Side-chain changes in an antibody Fv modelled against an AlpA-family regulator

The target is an AlpA-family transcriptional regulator from Burkholderiales, possibly a single domain of the protein.

Target sequence: MATHTDTAARVDTAGIAAMLGCTRAHVTDRLTKRPDFPKPFINVSQKMRYWRLGDVQAFLQGKRGTR

Starting Fv: VH: QVQLVQSGAEVKKPGSSVKVSCKASGGTLSSPELSWVRQAPGQGLEWMGWILIIVDKTNYAQKFQGRVIITADESSNTAYMELNSLKSEDTAVYYCAKILLIFDSSSPYISIHVSGIWGQGTMVTVSS VL: DIVLTQTPLSLPVSLGDQASISCRSSQSVVNSNGNNYLHWYLQKPGQSPKLLIYKASNRFSGVPDRFSGSGSGTDFTLKISRVEAEDLGVYFCSQTYQFPPETFGAGTKLELK

The predicted pose of the binder on its target:
Amino acid sequence: MATHTDTAARVDTAGIAAMLGCTRAHVTDRLTKRPDFPKPFINVSQKMRYWRLGDVQAFLQGKRGTR
Amino acid sequence: QVQLVQSGAEVKKPGSSVKVSCKASGGTLSSPELSWVRQAPGQGLEWMGWILIIVDKTNYAQKFQGRVIITADESSNTAYMELNSLKSEDTAVYYCAKILLIFDSSSPYISIHVSGIWGQGTMVTVSS
Amino acid sequence: DIVLTQTPLSLPVSLGDQASISCRSSQSVVNSNGNNYLHWYLQKPGQSPKLLIYKASNRFSGVPDRFSGSGSGTDFTLKISRVEAEDLGVYFCSQTYQFPPETFGAGTKLELK
């Protein structure tokens, strides 16, 4: 009965790397360390860390200037 | 309504270097990619290289590998292209182009890159 | 390396004519979801290129509906239903299927007879 987050609506570090055409290391060591990068909405562990896909897409399209 | 404004025309001697700037206004440079493309007089467009600014990753066309350096300074909202060991065949207009990412609606992890915003161009003349 | 071949290289027209420009890719540029990574640019005399059509058939913002793109995989066409004076210039196709890099066709010059 209890369904959870639709996986099509979220992305992990490997998914972000694929969207950008860069390595997972670029994402984990550089991109996620940026102060302006969106916060993950699931952050249980290194292996269980997810972002909302829409937040990542907006960031990649330059929407981070909203601050 | 990001605009890209490039540095002015330059006249160079063979063997020297040029560094062209590309400043973003009306938006951020780091969203997230920028290419450099040149056009020799009366010729077509030649892709030189690219930077993925948000992770500082570069890729250069093989023809320019070892001669081109592409950088970005997010604090000044400015990208640079430096071309070394200039030859007369390097005489061209040099463009910076901002890459737009367009996401596939049916598979939103798939991105399409397109050069959506171009600077006005910088003429570099290498006279021998 | 994906090579784009444009035909014709020069296209003389009268204002009001229909114009048709071809771009052929040495390899397929369509993905499994049907997205064609083929784009069209117009460079007017003395100006930088401007994006016209992306993903083979989508008009970029502000582009008049007399411009249309079609094709898939390796064969692509840009059509102008009624050529106007502001349409004169050089048209380039490009591909971003294996981006980076972007590669460009040699261009098609649309000019008055």

The site combines helical target residues, including Met19, Leu20, His26, Arg30, Leu31, Leu53, Gln57, Phe59, Leu60 and Gln61, with loop residues such as Arg10, Val11, Gly21, Cys22, Arg34 and Arg64. Antibody chains are prefixed H: (heavy) and L: (light), unprefixed residues belong to the target, and numbering is sequential along each chain. All structures and binding effects here are model predictions, untested by experiment. Each design is compared with the baseline, the best sequence so far.

The first design carries H:H113F in CDR-H3, where the histidine only grazes Met19. Predicted binding is weaker. The phenylalanine packs against Leu20, so added hydrophobic contact is apparently not enough at this position.

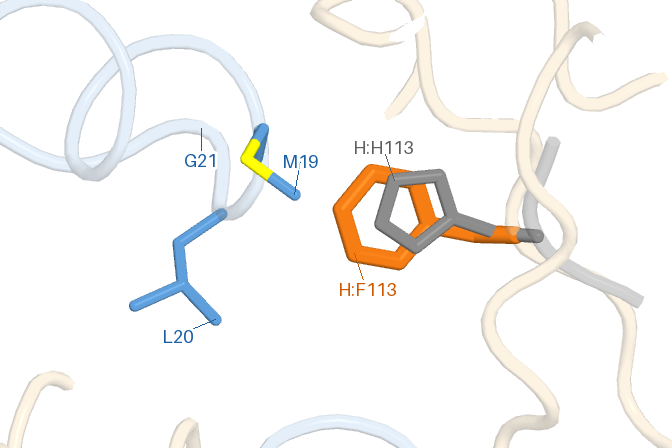
H:H113F beside target Met19, Leu20 and Gly21, with the old side chain gray, the new one orange and target residues blue. Throughout, dashed lines are the polar contacts of just the one model drawn; only those that persist from model to model count as bonds in the text.

H:S31D alters a CDR-H1 serine in marginal contact with Leu60, Gln61 and Gly62. The design underperforms in silico. The aspartate packs on Gly62 and forms a salt bridge with Arg64, while H:Ser30 gains a backbone hydrogen bond to that arginine. The cost of desolvating a carboxylate may outweigh these gains.

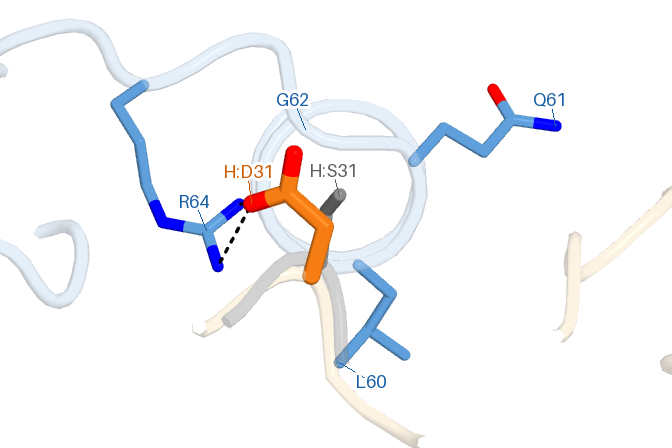
H:S31D with target Leu60, Gln61, Gly62 and Arg64.

H:P32T replaces the neighboring proline, which lightly touches Leu20 and Leu60. The change is predicted to be deleterious. Threonine only brushes Leu60, and although H:Ser31 gains packing on Phe59, H:Val55 loses Leu31. Proline's ring may hold the loop in a shape that helps seat the surrounding residues.

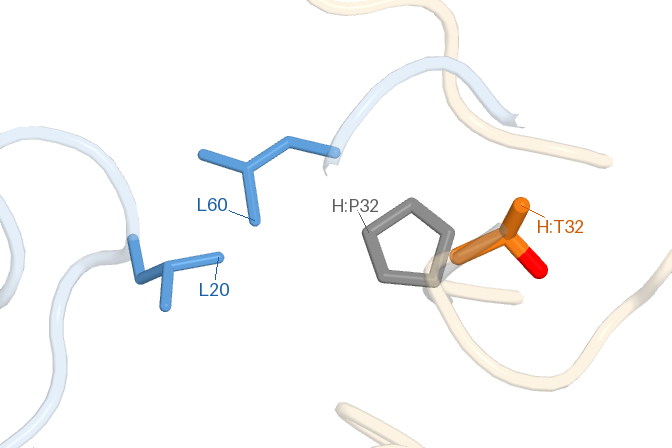
H:P32T with target Leu20 and Leu60.

In CDR-H2, H:V55Y replaces a valine that packs on His26, Arg30 and Leu31 and makes a backbone hydrogen bond to Arg30. Predicted binding is far weaker. The model finds no reliable pose, suggesting that the space along this helix cannot hold a large aromatic ring.

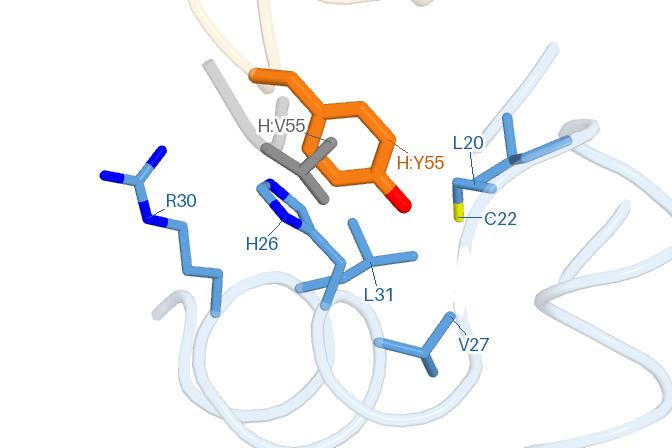
H:V55Y with target Leu20, Cys22, His26, Val27, Arg30 and Leu31.

H:E33D shortens a CDR-H1 glutamate that has no persistent target contact. This design outperforms in silico and becomes the baseline. The aspartate makes no steady contact either, but H:Ser31 now packs on Gln61 and H:Asp56 gains a backbone hydrogen bond to Arg30. The effect is probably indirect, with the shorter acid letting nearby loops settle differently.

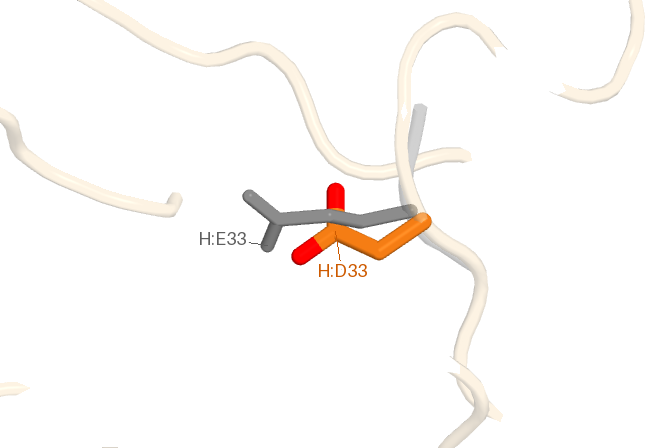
H:E33D, with no target residue near enough to be drawn.

H:I99G removes the side chain of a CDR-H3 isoleucine that likewise does not engage the target. The change is predicted to destabilize the complex. Glycine adds no contact, and H:Pro32 loses its packing on Leu20. The isoleucine may support the binding loops from within, where glycine would leave a gap and add flexibility.

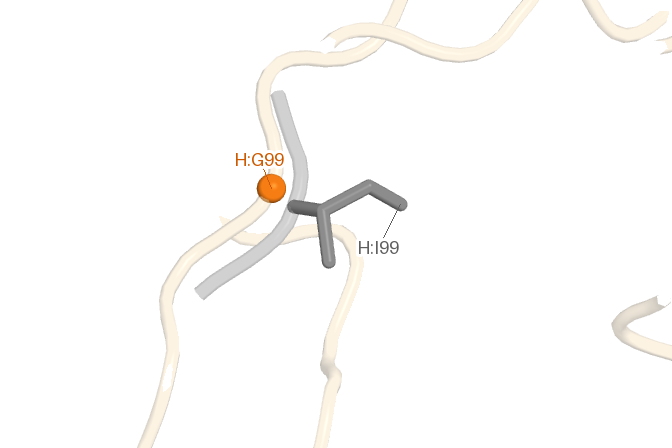
H:I99G, which has no target residue within drawing range.

H:T28Q lengthens a CDR-H1 residue that rests against Gly62 in the baseline. It is predicted to be neutral and is not kept. Glutamine instead packs on Arg64 and hydrogen-bonds to it, apparently trading one peripheral interaction for another of similar worth.

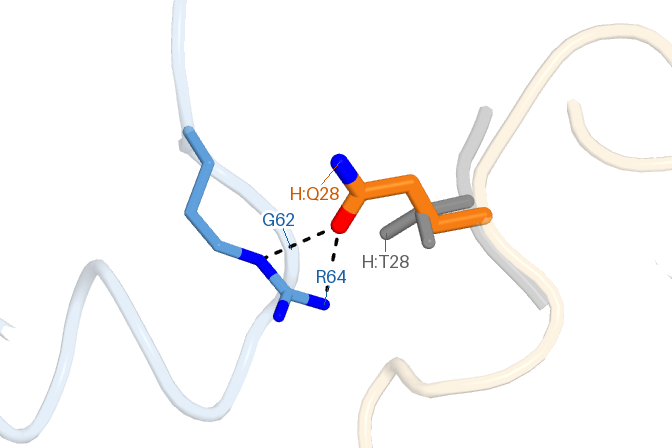
H:T28Q with target Gly62 and Arg64.

H:S111A removes a CDR-H3 hydroxyl that hydrogen-bonds to the backbone of Met19. Predicted binding is stronger, and the change joins H:E33D in the baseline. Alanine barely reaches Met19, H:Pro32 shifts from Leu20 to Leu60, H:Phe103 loses Leu60, and H:Asp56 loses its bond to Arg30. These contacts do not explain the gain, though the serine's bond may have been worth less than the cost of burying its hydroxyl.

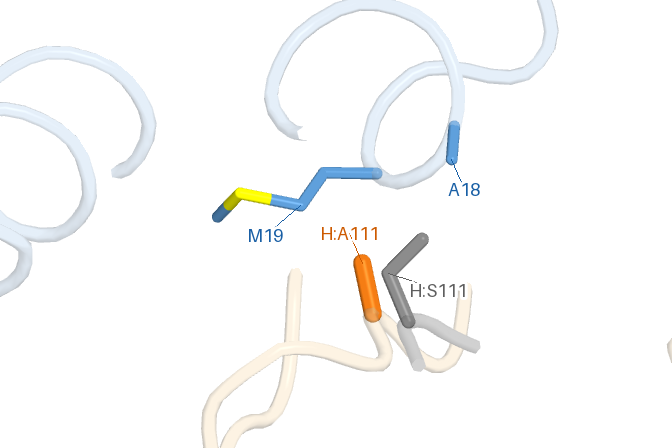
H:S111A with target Ala18 and Met19.

H:P32L puts a larger hydrophobic residue in place of the proline, which now packs on Leu60. The design underperforms by a wide margin in silico. Leucine makes no lasting target contact, and H:Ile54 loses Phe59. As with threonine, the disturbance reaches CDR-H2, consistent with a structural role for the proline.

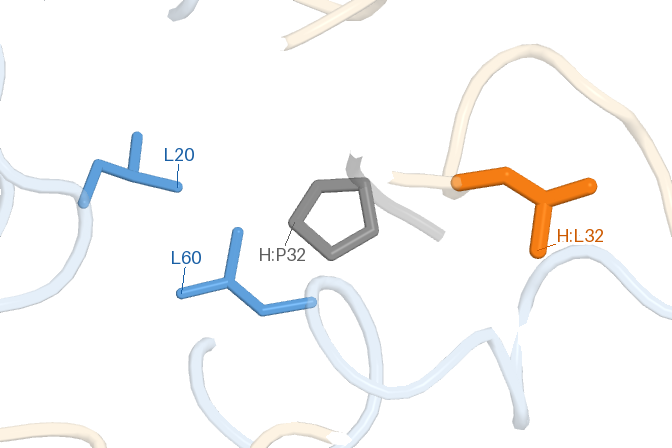
H:P32L with target Leu20 and Leu60.

H:P32V exchanges the same proline, lying against Leu60, for a residue closer in size. Predicted binding is weaker. Valine keeps the Leu60 contact, and H:Phe103 regains its own packing on that leucine. Hydrophobic contact alone therefore seems unable to replace the ring's backbone restraint.

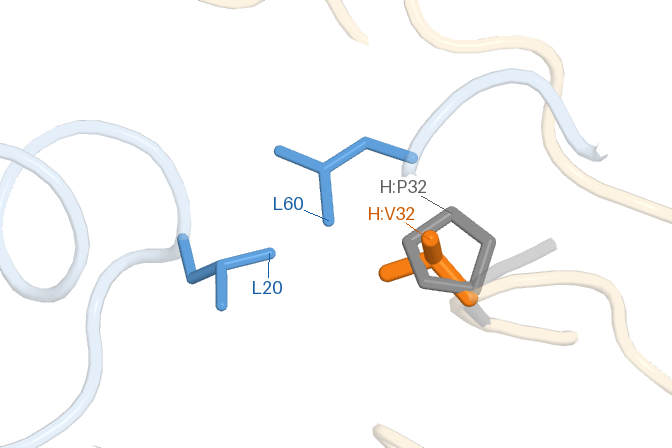
H:P32V with target Leu20 and Leu60.

H:F103S replaces a CDR-H3 phenylalanine packed against Met19, Gln57 and Gln61. The change is predicted to be strongly deleterious. No dependable pose emerges, probably because a small polar residue cannot fill the space where the ring spans two target helices.

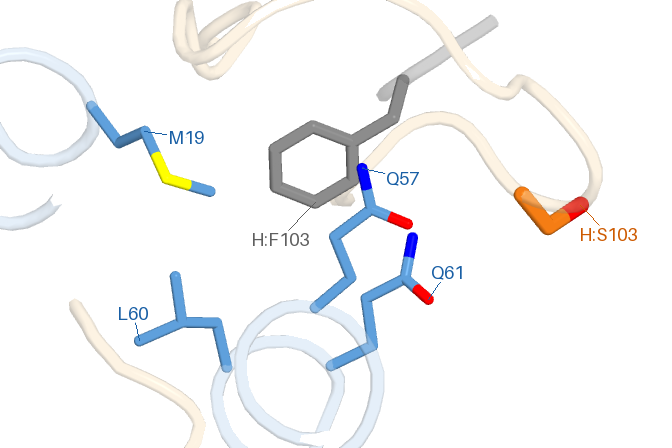
H:F103S laid onto the earlier design's pose, with target Met19, Gln57, Leu60 and Gln61.

H:P32S substitutes a small polar residue for the proline on Leu60. It is predicted to destabilize the complex severely. Serine only skims Leu60, H:Ser31 gains Phe59, and H:Leu52 loses Cys22. The β-branched threonine and valine cost less here than serine or leucine, which fits a need for a compact, conformationally restricted residue.

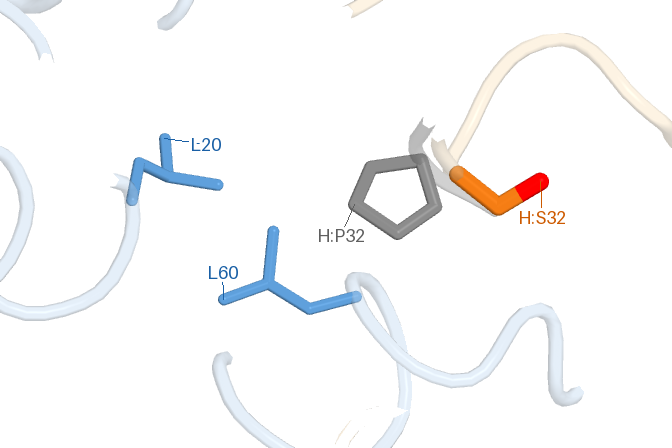
H:P32S with target Leu20 and Leu60.

H:V55E introduces a charge at the valine that contacts His26, Arg30 and Leu31. Predicted binding is much weaker. Despite the nearby arginine, the model cannot place the Fv with confidence. Together with the tyrosine result, this suggests a snug site suited to a short nonpolar side chain.

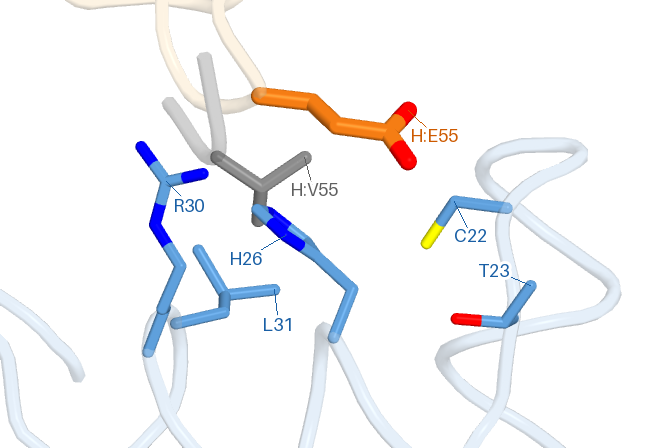
H:V55E with target Cys22, Thr23, His26, Arg30 and Leu31.

H:F103Y adds a hydroxyl to the ring that lies against Met19, Gln57 and Gln61. The design greatly underperforms in silico. Tyrosine retains only Gln57, H:Pro108 loses its backbone hydrogen bond to Gln57, and H:Tyr109 loses Leu53 while gaining Gly15. The hydroxyl probably does not fit and displaces the loop. Given the serine result, the position appears to need both phenylalanine's size and its nonpolar character.

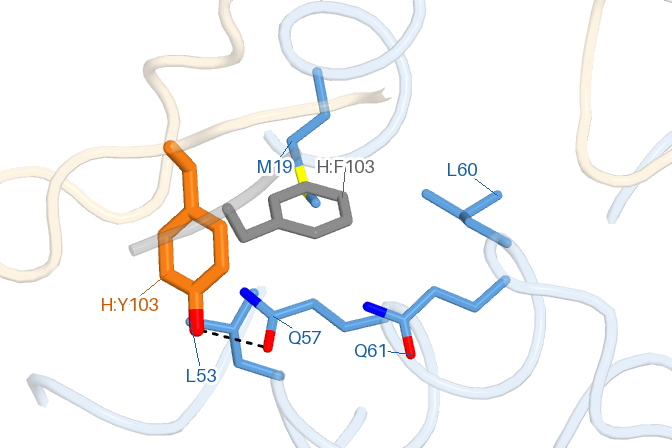
H:F103Y with target Met19, Leu53, Gln57, Leu60 and Gln61.

H:H113R returns to the histidine in slight contact with Met19. The change is predicted to be beneficial and is carried forward. Arginine hydrogen-bonds to the backbone of Leu20, and H:Tyr109 gains a bond to the backbone of Ala8. A long, flexible donor can plausibly reach a carbonyl at the end of the target helix, an interaction unavailable to phenylalanine.

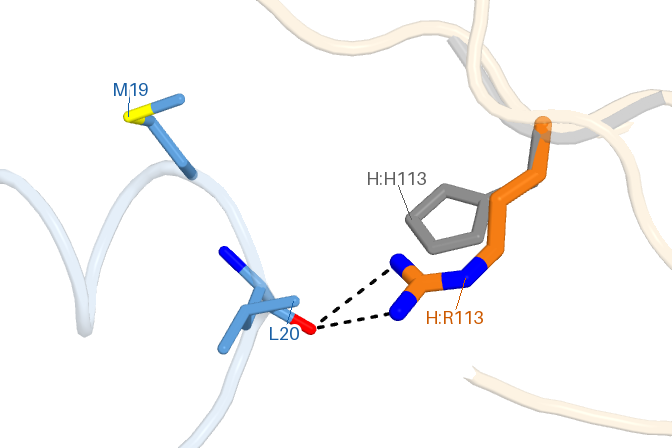
H:H113R with target Met19 and Leu20.

The best design overall is H:E33D/S111A/H113R. Its predicted binding is far stronger than that of the starting Fv, and its interface is modelled with confidence.

Final Fv: VH: QVQLVQSGAEVKKPGSSVKVSCKASGGTLSSPDLSWVRQAPGQGLEWMGWILIIVDKTNYAQKFQGRVIITADESSNTAYMELNSLKSEDTAVYYCAKILLIFDSSSPYIAIRVSGIWGQGTMVTVSS VL: DIVLTQTPLSLPVSLGDQASISCRSSQSVVNSNGNNYLHWYLQKPGQSPKLLIYKASNRFSGVPDRFSGSGSGTDFTLKISRVEAEDLGVYFCSQTYQFPPETFGAGTKLELK

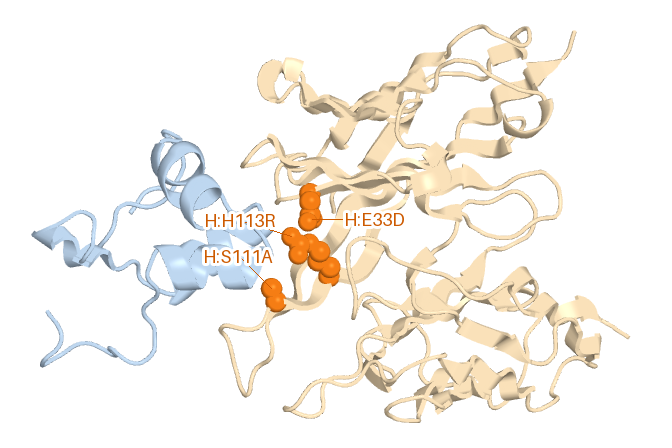
The final complex, with the target pale blue, the binder pale orange and side chains that differ from the start as orange spheres.

The predictions favor a heavy-chain interface built on closely fitting nonpolar side chains. In CDR-H2, H:Leu52 and H:Ile54 together cover Leu20, Cys22, Leu31 and Phe59, while H:Val55 sits against His26, Arg30 and Leu31. In CDR-H3, H:Phe103 lies on Met19, Gln57, Leu60 and Gln61, supported by H:Leu101 on Leu60 and by H:Pro108 and H:Tyr109 on Leu53. Polar contacts include bonds to the target backbone from H:Lys57, H:Tyr109 and H:Arg113, and a salt bridge from H:Glu74 to Arg34. Of these positions, only H:55, H:103 and H:113 are probed by changes, and they favor a compact hydrophobe, an unsubstituted phenyl ring and a long hydrogen-bond donor, respectively.

Around this core, the model prefers proline at H:32, aspartate at H:33, isoleucine at H:99 and alanine at H:111, and accepts threonine or glutamine at H:28. It disfavors bulk or negative charge at H:55, hydroxyl-bearing residues at H:103, phenylalanine at H:113, glycine at H:99 and every tested replacement of H:Pro32. Aspartate at H:31 is also best avoided, since its new salt bridge comes with weaker predicted binding.